Biochemist: An arginine flanked by other arginines sits in the middle of this site on a DUF2508 family protein from an unclassified Rhizobium.

The target sequence is: MNDRSQQAFRPIKRTKNQRSQKKDLRFAETRVDKITQQLACQMAVIGEHRVNCFSAQSDNALLARIYDRRRRAMDYLLRIQAFR

The starting minibinder is: MSKTIKIIKKLKKILKKIKKLLKKALENAENEEEEEEIEEIIKEVIKQLKKYIKLVKKAKASPQEKHEVINDLIILINDYDDLIFENHERKFDQ

The two are predicted to dock like this:
């Protein structure tokens, strides 16, 4: 219940209504969940392909990219949650 | 190299160029209706890219070649999906 006191530190130029803010929150939450699932899937793929050693560099590059995508999505979610 | 894989590699190059155009279109959209139309185009491209992954899995090519192309397609899917995310970031910061 104390999250509203934090609005004093938010950019004032946000003019979105409450319905738009809920849409942004749902988008951000869904995106973090989706990318977290992608991360888990890629880790499983890497485990299966260790026997073959095929494309280990490509798999690791994709994994690193997915980690970065999740971090950026988490940062966005936190910014939206703090704005509320 | 499989004919299917050669075609998909060419389509990948074209879709990388189209991605840049869609990014500019999102940045220049004048209203929410235009943004939604462009985002729907992006989602359709992602759907087609997922179909391309299925085609690569069925292609007669080495497992290593298929795996590398599939990873490239996943990267491109993520790049397209990131356009939608970046547009949300841009609007939130405005």
């Amino acid at each position: 219940m104390n999250d509203r006191s934090q609005q004093a530190f938010r950019p004032i130029k946000r003019t979105k209504n409450q319905r738009s803010q809920k849409k942004d929150l749902r988008f951000a939450e869904t995106r973090v969940d989706k990318i977290t699932q992608q991360l888990a899937c890629q880790m499983a793929v890497i485990g299966e392909h260790r026997v073959n050693c095929f494309s280990a560099q490509s798999d690791n590059a994709l994994l690193a990219r997915i980690y970065d995508r999740r971090r950026r999505a988490m940062d966005y979610l936190l910014r939206i949650q703090a704005f509320r | 190299m499989s004919k299917t894989i050669k075609i998909i590699k060419k389509l990948k190059k074209i879709l990388k160029k189209i991605k840049k155009l869609l990014k500019k279109a999102l940045e220049n959209a004048e209203n929410e209706e235009e943004e939604e139309e462009i985002e729907e185009i992006i989602k359709e491209v992602i759907k087609q890219l997922k179909k391309y992954i299925k085609l690569v899995k069925k292609a007669k090519a080495s497992p290593q070649e298929k795996h590398e192309v599939i990873n490239d397609l996943i990267i491109l899917i993520n790049d397209y999906d990131d356009l939608i995310f970046e547009n949300h970031e841009r609007k939130f910061d405005q």

How do they meet?

Structural biologist: The binder's third helix lies along the target, with acidic side chains facing target Arg69 and its neighbors. Every structure and binding effect here comes from computation, not from measurement.

Biochemist: Each design mutates the best binder so far, the parent sequence. What comes of alanine in place of Glu36 and tyrosine in place of Ile84?

Structural biologist: That design is predicted to bind worse. Position 36, in the second helix, has no steady target contact. Tyr84 rests on target Phe27 as isoleucine does, but binder His88 loses target Tyr76, perhaps disturbed by the larger ring.

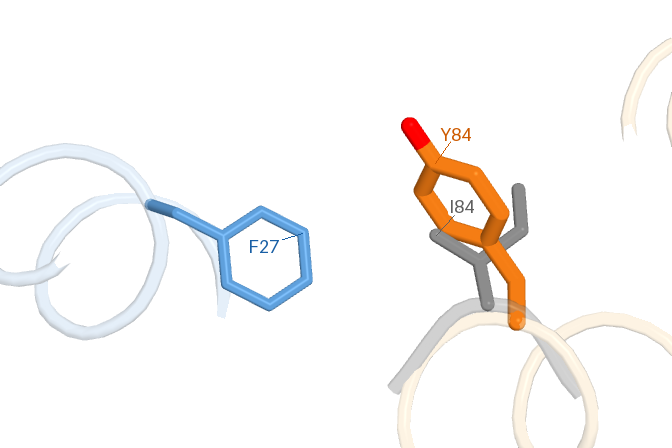
Tyrosine (orange) in place of Ile84 (gray), with target Phe27 in blue. These views use one predicted model apiece and draw its polar contacts as dashes; the text goes by what most predictions agree on, which may be fewer bonds.

Biochemist: And aspartate in place of Glu68, with phenylalanine in place of Tyr80?

Structural biologist: Predicted binding is about the same, so the parent sequence stays. Asp68 gains a hydrogen bond to target Ser58 without evident benefit, and neither ring at 80 steadily touches the target.

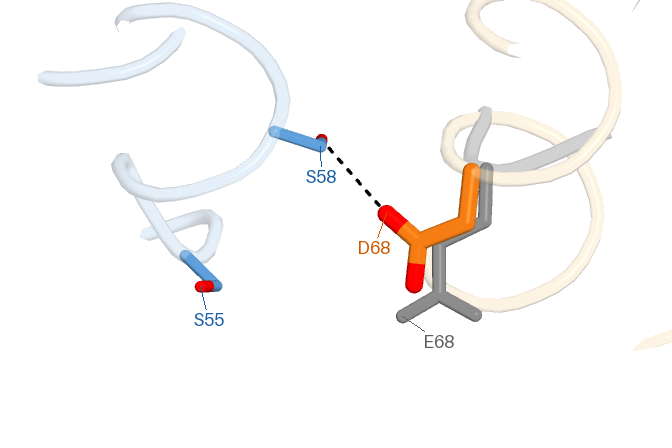
Aspartate in place of Glu68, with target Ser55 and Ser58.

Biochemist: What about arginine in place of Gln64 and asparagine in place of Asp93?

Structural biologist: This is expected to be a stronger binder, and both mutations carry forward. Either residue at 64 only grazes target Phe54 and Ser55, while Asn93, at the helix's other end, gives up a salt bridge to target Arg79. Binder Asp82 gains one to target Arg72, but the contacts don't clearly explain the improvement.

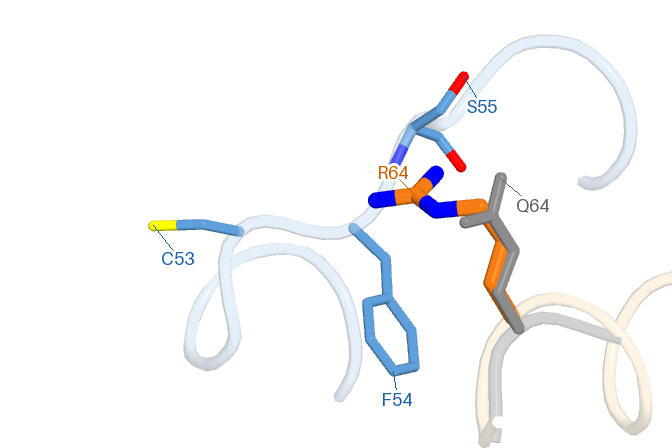
Arginine in place of Gln64, with target Cys53, Phe54 and Ser55.

Biochemist: Asparagine in place of Asp79 and proline in place of Asp82?

Structural biologist: The design is predicted to bind far more weakly. These mid-helix aspartates lose their salt bridges, Asp79 to target Arg65 and Asp82 to target Arg31, Arg69 and Arg72, and the binder sits differently. Besides removing charge, proline probably distorts the helix.

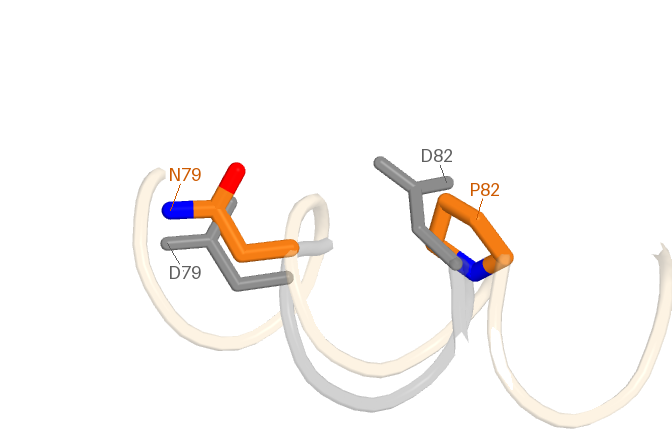
Proline in place of Asp82 and asparagine in place of Asp79, with the old binder overlaid on the new pose.

Biochemist: How about tryptophan in place of Ile84 and glutamate in place of Phe85?

Structural biologist: A much weaker binder is expected. Trp84 keeps the contact with target Phe27. Phe85 lies against target Arg31, Arg72, Ala73 and Tyr76; glutamate forms a salt bridge with Arg31 but leaves Arg72 and Tyr76. Burying a charge may be costly, as may the added bulk at 84.

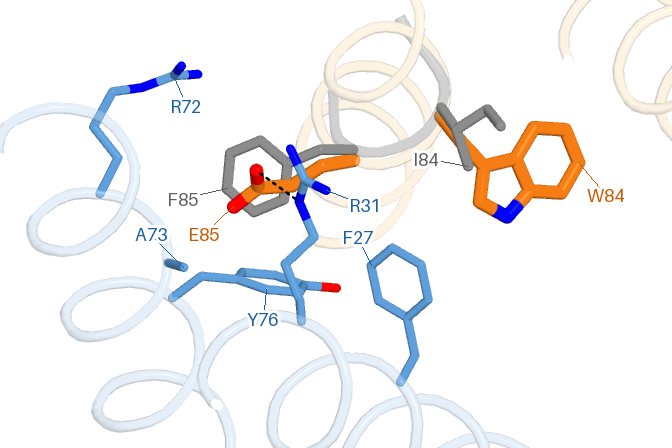
Glutamate in place of Phe85 and tryptophan in place of Ile84, with target Phe27, Arg31 and Tyr76.

Biochemist: Glutamate in place of Asp82, with isoleucine in place of Phe85?

Structural biologist: It is predicted to bind far worse. Charge and hydrophobicity are preserved, so side-chain length or shape may matter around target Arg31 and Arg72, but the binder cannot be placed reliably enough to read new contacts.

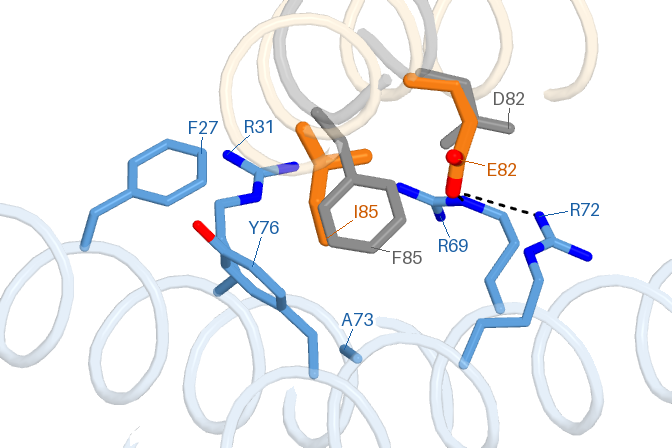
Isoleucine in place of Phe85 and glutamate in place of Asp82, with target Arg31, Arg69, Arg72 and Tyr76.

Biochemist: What of tyrosine in place of Ile75 and arginine in place of His88?

Structural biologist: This design is predicted to bind more tightly and becomes the parent sequence. Position 75 still leans on target Arg65, and 88 on target Phe27, though its backbone hydrogen bond to target Tyr76 goes. Binder Asp82 switches from target Arg72 to Arg65, while binder Glu86 picks up Arg72, possibly a better pairing of charges.

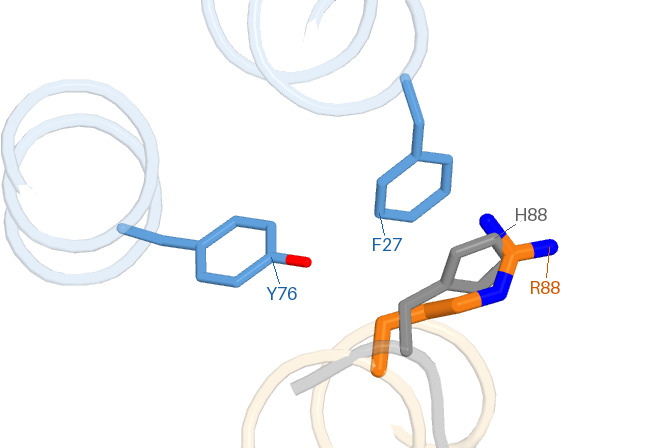
Arginine in place of His88, with target Phe27 and Tyr76.

Biochemist: And aspartate in place of both Arg88 and Glu89?

Structural biologist: Much weaker binding is predicted. Position 88 lets go of target Phe27, and 89 loses its salt bridge to target Arg72 and its contact with Tyr76. Aspartates seem too short and polar to cover this aromatic patch.

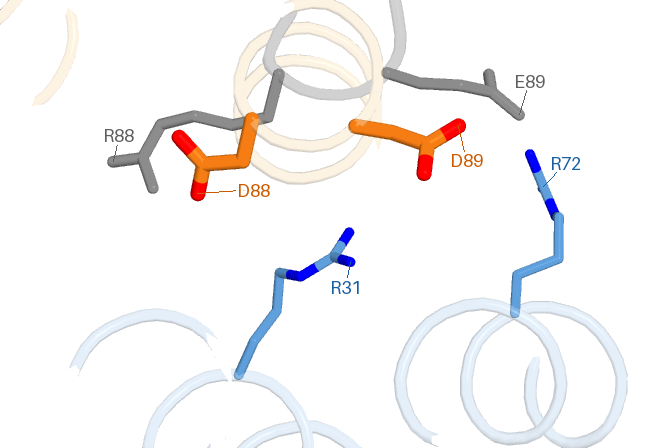
Aspartates in place of Arg88 and Glu89, with target Arg31 and Arg72 and the old binder overlaid on the new pose.

Biochemist: Glutamine in place of Arg64, and isoleucine in place of His67?

Structural biologist: The result is predicted to bind better, and both are kept. Early in the third helix, the restored Gln64 trades contact with target Phe54 for a hydrogen bond to the backbone of target Ser55. Ile67 drops histidine's hydrogen bond to target Asp59 but stays against target His49 and Phe54, rings that may prefer a nonpolar neighbor.

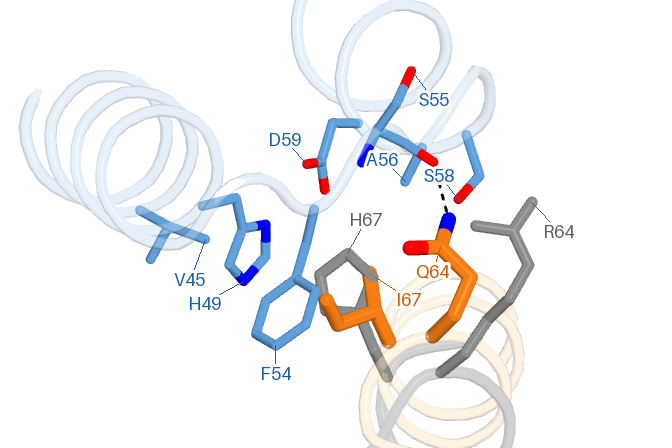
Isoleucine in place of His67 and glutamine in place of Arg64, with target His49, Phe54, Ser55 and Asp59.

Biochemist: What about aspartate in place of both Glu68 and Glu86?

Structural biologist: No real change in binding is expected, and neither is kept. Asp68 hydrogen-bonds to target Ser58, which glutamate only brushes, and the shorter Asp86 still reaches target Arg72.

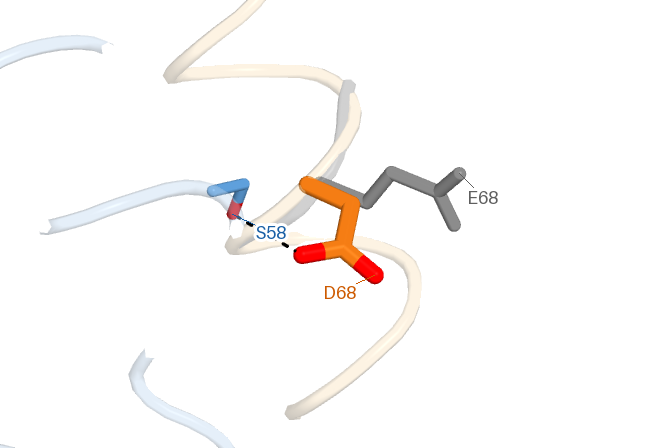
Aspartate in place of Glu68, with target Ser58.

Biochemist: Histidine in place of both Asn71 and Phe85?

Structural biologist: That is expected to be a far weaker binder. His71 preserves asparagine's hydrogen bonds to target Ser58 and Asp59. His85 hydrogen-bonds to target Arg31 but loses Arg72 and Ala73. A polar ring may suit that pocket poorly, though crowding at 71 could also contribute.

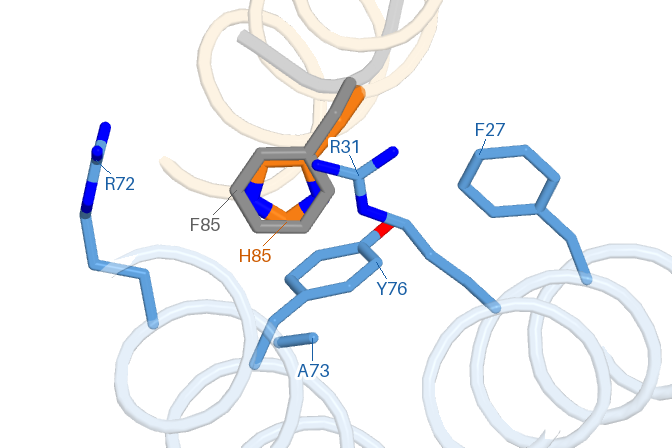
Histidine in place of Phe85, with target Arg31, Arg72, Ala73 and Tyr76.

Biochemist: And leucine in place of Lys9, with lysine in place of Glu27?

Structural biologist: The design is predicted to bind about equally well, so the parent sequence stands. Both positions lie in the binder's first helix, with no lasting target contact before or after.

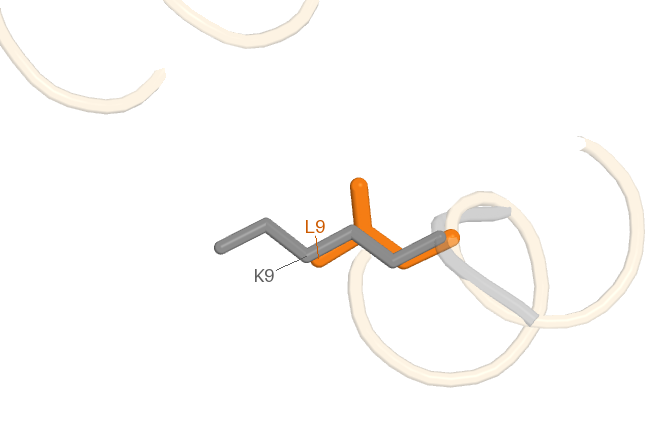
Leucine in place of Lys9.

Biochemist: Glycine in place of Lys19, with aspartate in place of Glu68?

Structural biologist: Expected binding hardly moves, and neither carries forward. Position 19, in the first helix, stays out of the interface, and Asp68 again finds target Ser58.

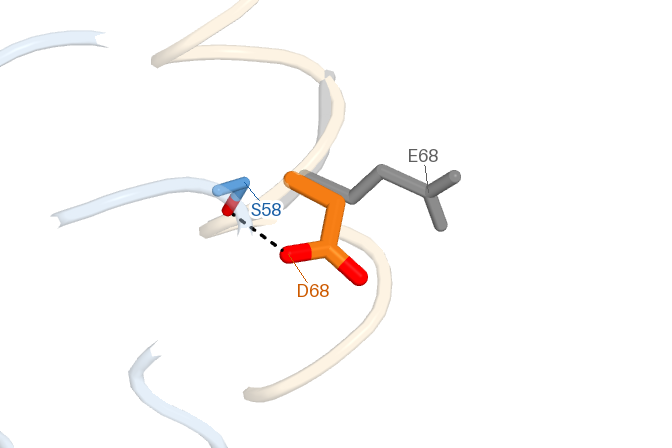
Aspartate in place of Glu68, beside target Ser58.

Biochemist: What happens with isoleucine in place of Tyr75 and histidine in place of Arg88?

Structural biologist: It is predicted to bind much like the parent sequence, which stays. Ile75 still meets target Arg65, and His88 keeps target Phe27 while regaining Tyr76. This undoes an earlier gain at no apparent cost, so that pair's advantage may depend on the surrounding sequence.

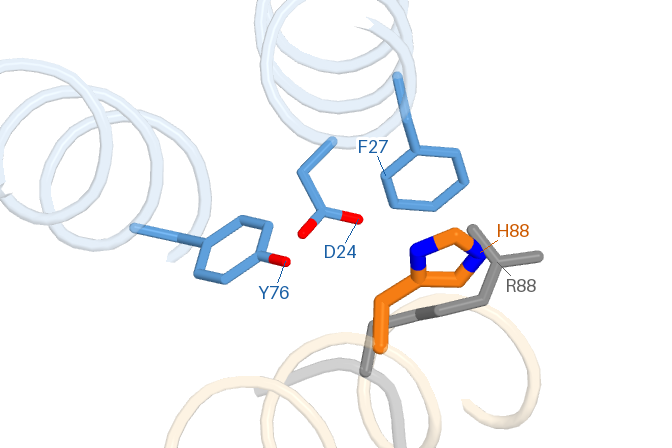
Histidine in place of Arg88, with target Asp24, Phe27 and Tyr76.

Biochemist: Aspartate in place of Glu68 and glutamine in place of Asp79?

Structural biologist: Predicted binding is essentially unchanged, and neither is adopted. Asp68 bonds to target Ser58, while binder positions 79 and 82 lose their salt bridges to target Arg65, suggesting those bridges are dispensable.

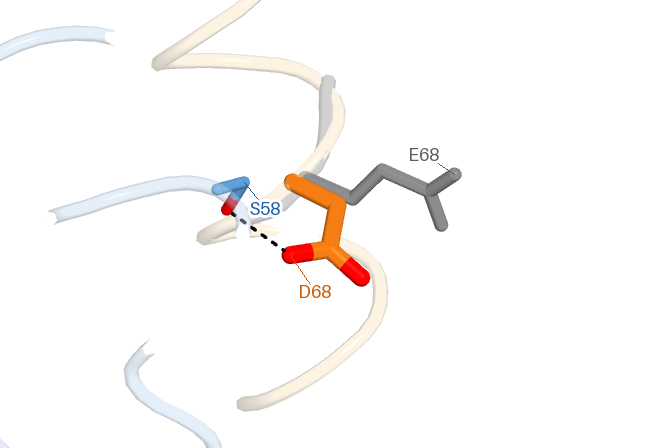
Aspartate in place of Glu68, near target Ser58.

Biochemist: How about isoleucine in place of Tyr75 and glycine in place of Phe85?

Structural biologist: This design is expected to bind about as well, leaving the parent sequence in place. Ile75 retains target Arg65, but Gly85 gives up the ring's packing and merely skims target Phe27 and Arg31. Binder Arg88 now reaches target Tyr76, which hardly explains the tolerance. Apparently an empty pocket can cost less than a poorly matched occupant.

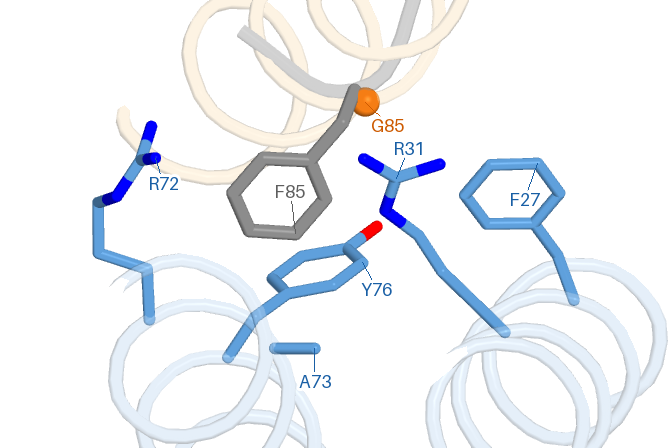
Glycine in place of Phe85, with target Phe27, Arg31 and Tyr76.

Biochemist: Asparagine in place of Asp82, and leucine in place of Glu89?

Structural biologist: It is predicted to bind much worse. Both positions lose their salt bridges and the binder shifts, putting Asn82 against target Arg71 and Leu89 against target Met43, Leu63 and Tyr67. The charges probably help hold the helix in register.

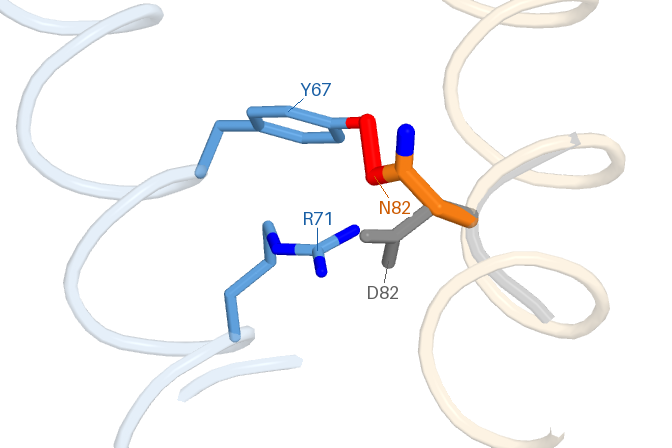
Asparagine in place of Asp82, with target Tyr67 and Arg71 and the old binder overlaid on the new pose.

Biochemist: And glutamate in place of Asp82, with lysine in place of Phe92?

Structural biologist: A far weaker binder is expected. The binder lies differently, with position 82 off the target's arginines and 92 off target Tyr76, Arg79, Ile80 and Phe83. Lysine probably suits that largely hydrophobic patch badly, but the longer acid may share the blame.

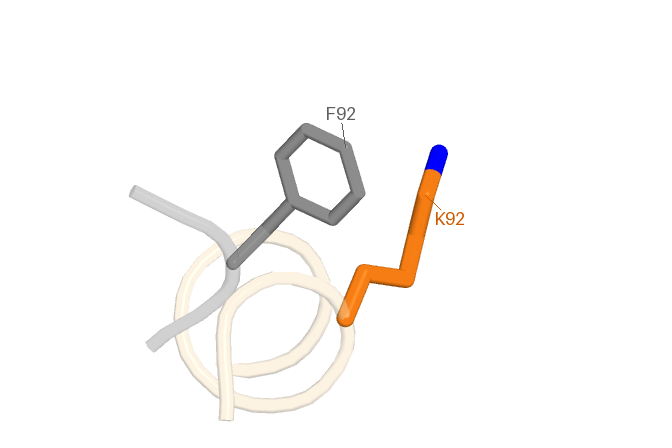
Lysine in place of Phe92, with the old binder overlaid on the new pose.

Biochemist: Which design comes out best?

Structural biologist: The one with isoleucine in place of His67, tyrosine in place of Ile75, arginine in place of His88 and asparagine in place of Asp93. It is predicted to bind far better than the start, with a confidently modelled interface.

Its sequence is: MSKTIKIIKKLKKILKKIKKLLKKALENAENEEEEEEIEEIIKEVIKQLKKYIKLVKKAKASPQEKIEVINDLIYLINDYDDLIFENRERKFNQ

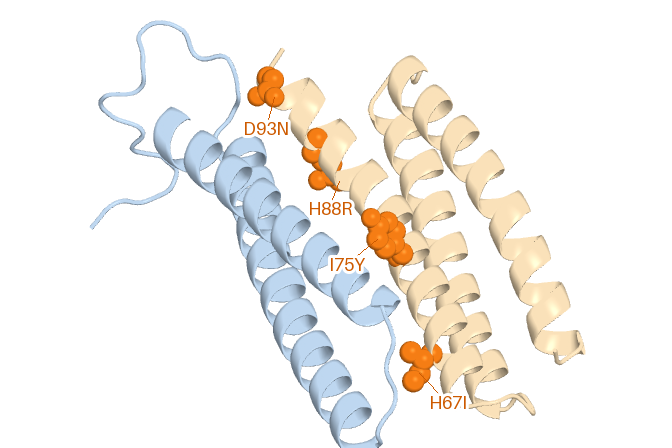
The final complex, target pale blue and binder pale orange, with side chains that differ from the start as orange spheres.

Biochemist: So what does this target want from a binder?

Structural biologist: The predictions favor a helix with an acidic middle and nonpolar contacts toward both ends. Binder Asp81, Asp82, Glu86 and Glu89 pair with the target's arginines. Aspartate at 82 looks especially worth keeping: every design replacing it is predicted to bind far worse, though each carries a second mutation. Binder Asn71 and Asn78 add hydrogen bonds.

At one end, the predictions favor isoleucine at 67 against target His49 and Phe54, together with glutamine at 64. At the other, they favor isoleucine at 84 on target Phe27 and phenylalanine at 92 by target Tyr76 and Phe83. Binder position 85 accepts phenylalanine or even glycine, 75 tyrosine or isoleucine, and 88 arginine or histidine.

Judging from paired mutations, they disfavor large aromatics at 84, glutamate, histidine or isoleucine at 85, aspartates at 88 and 89, lysine at 92, and proline in the middle of the binding helix.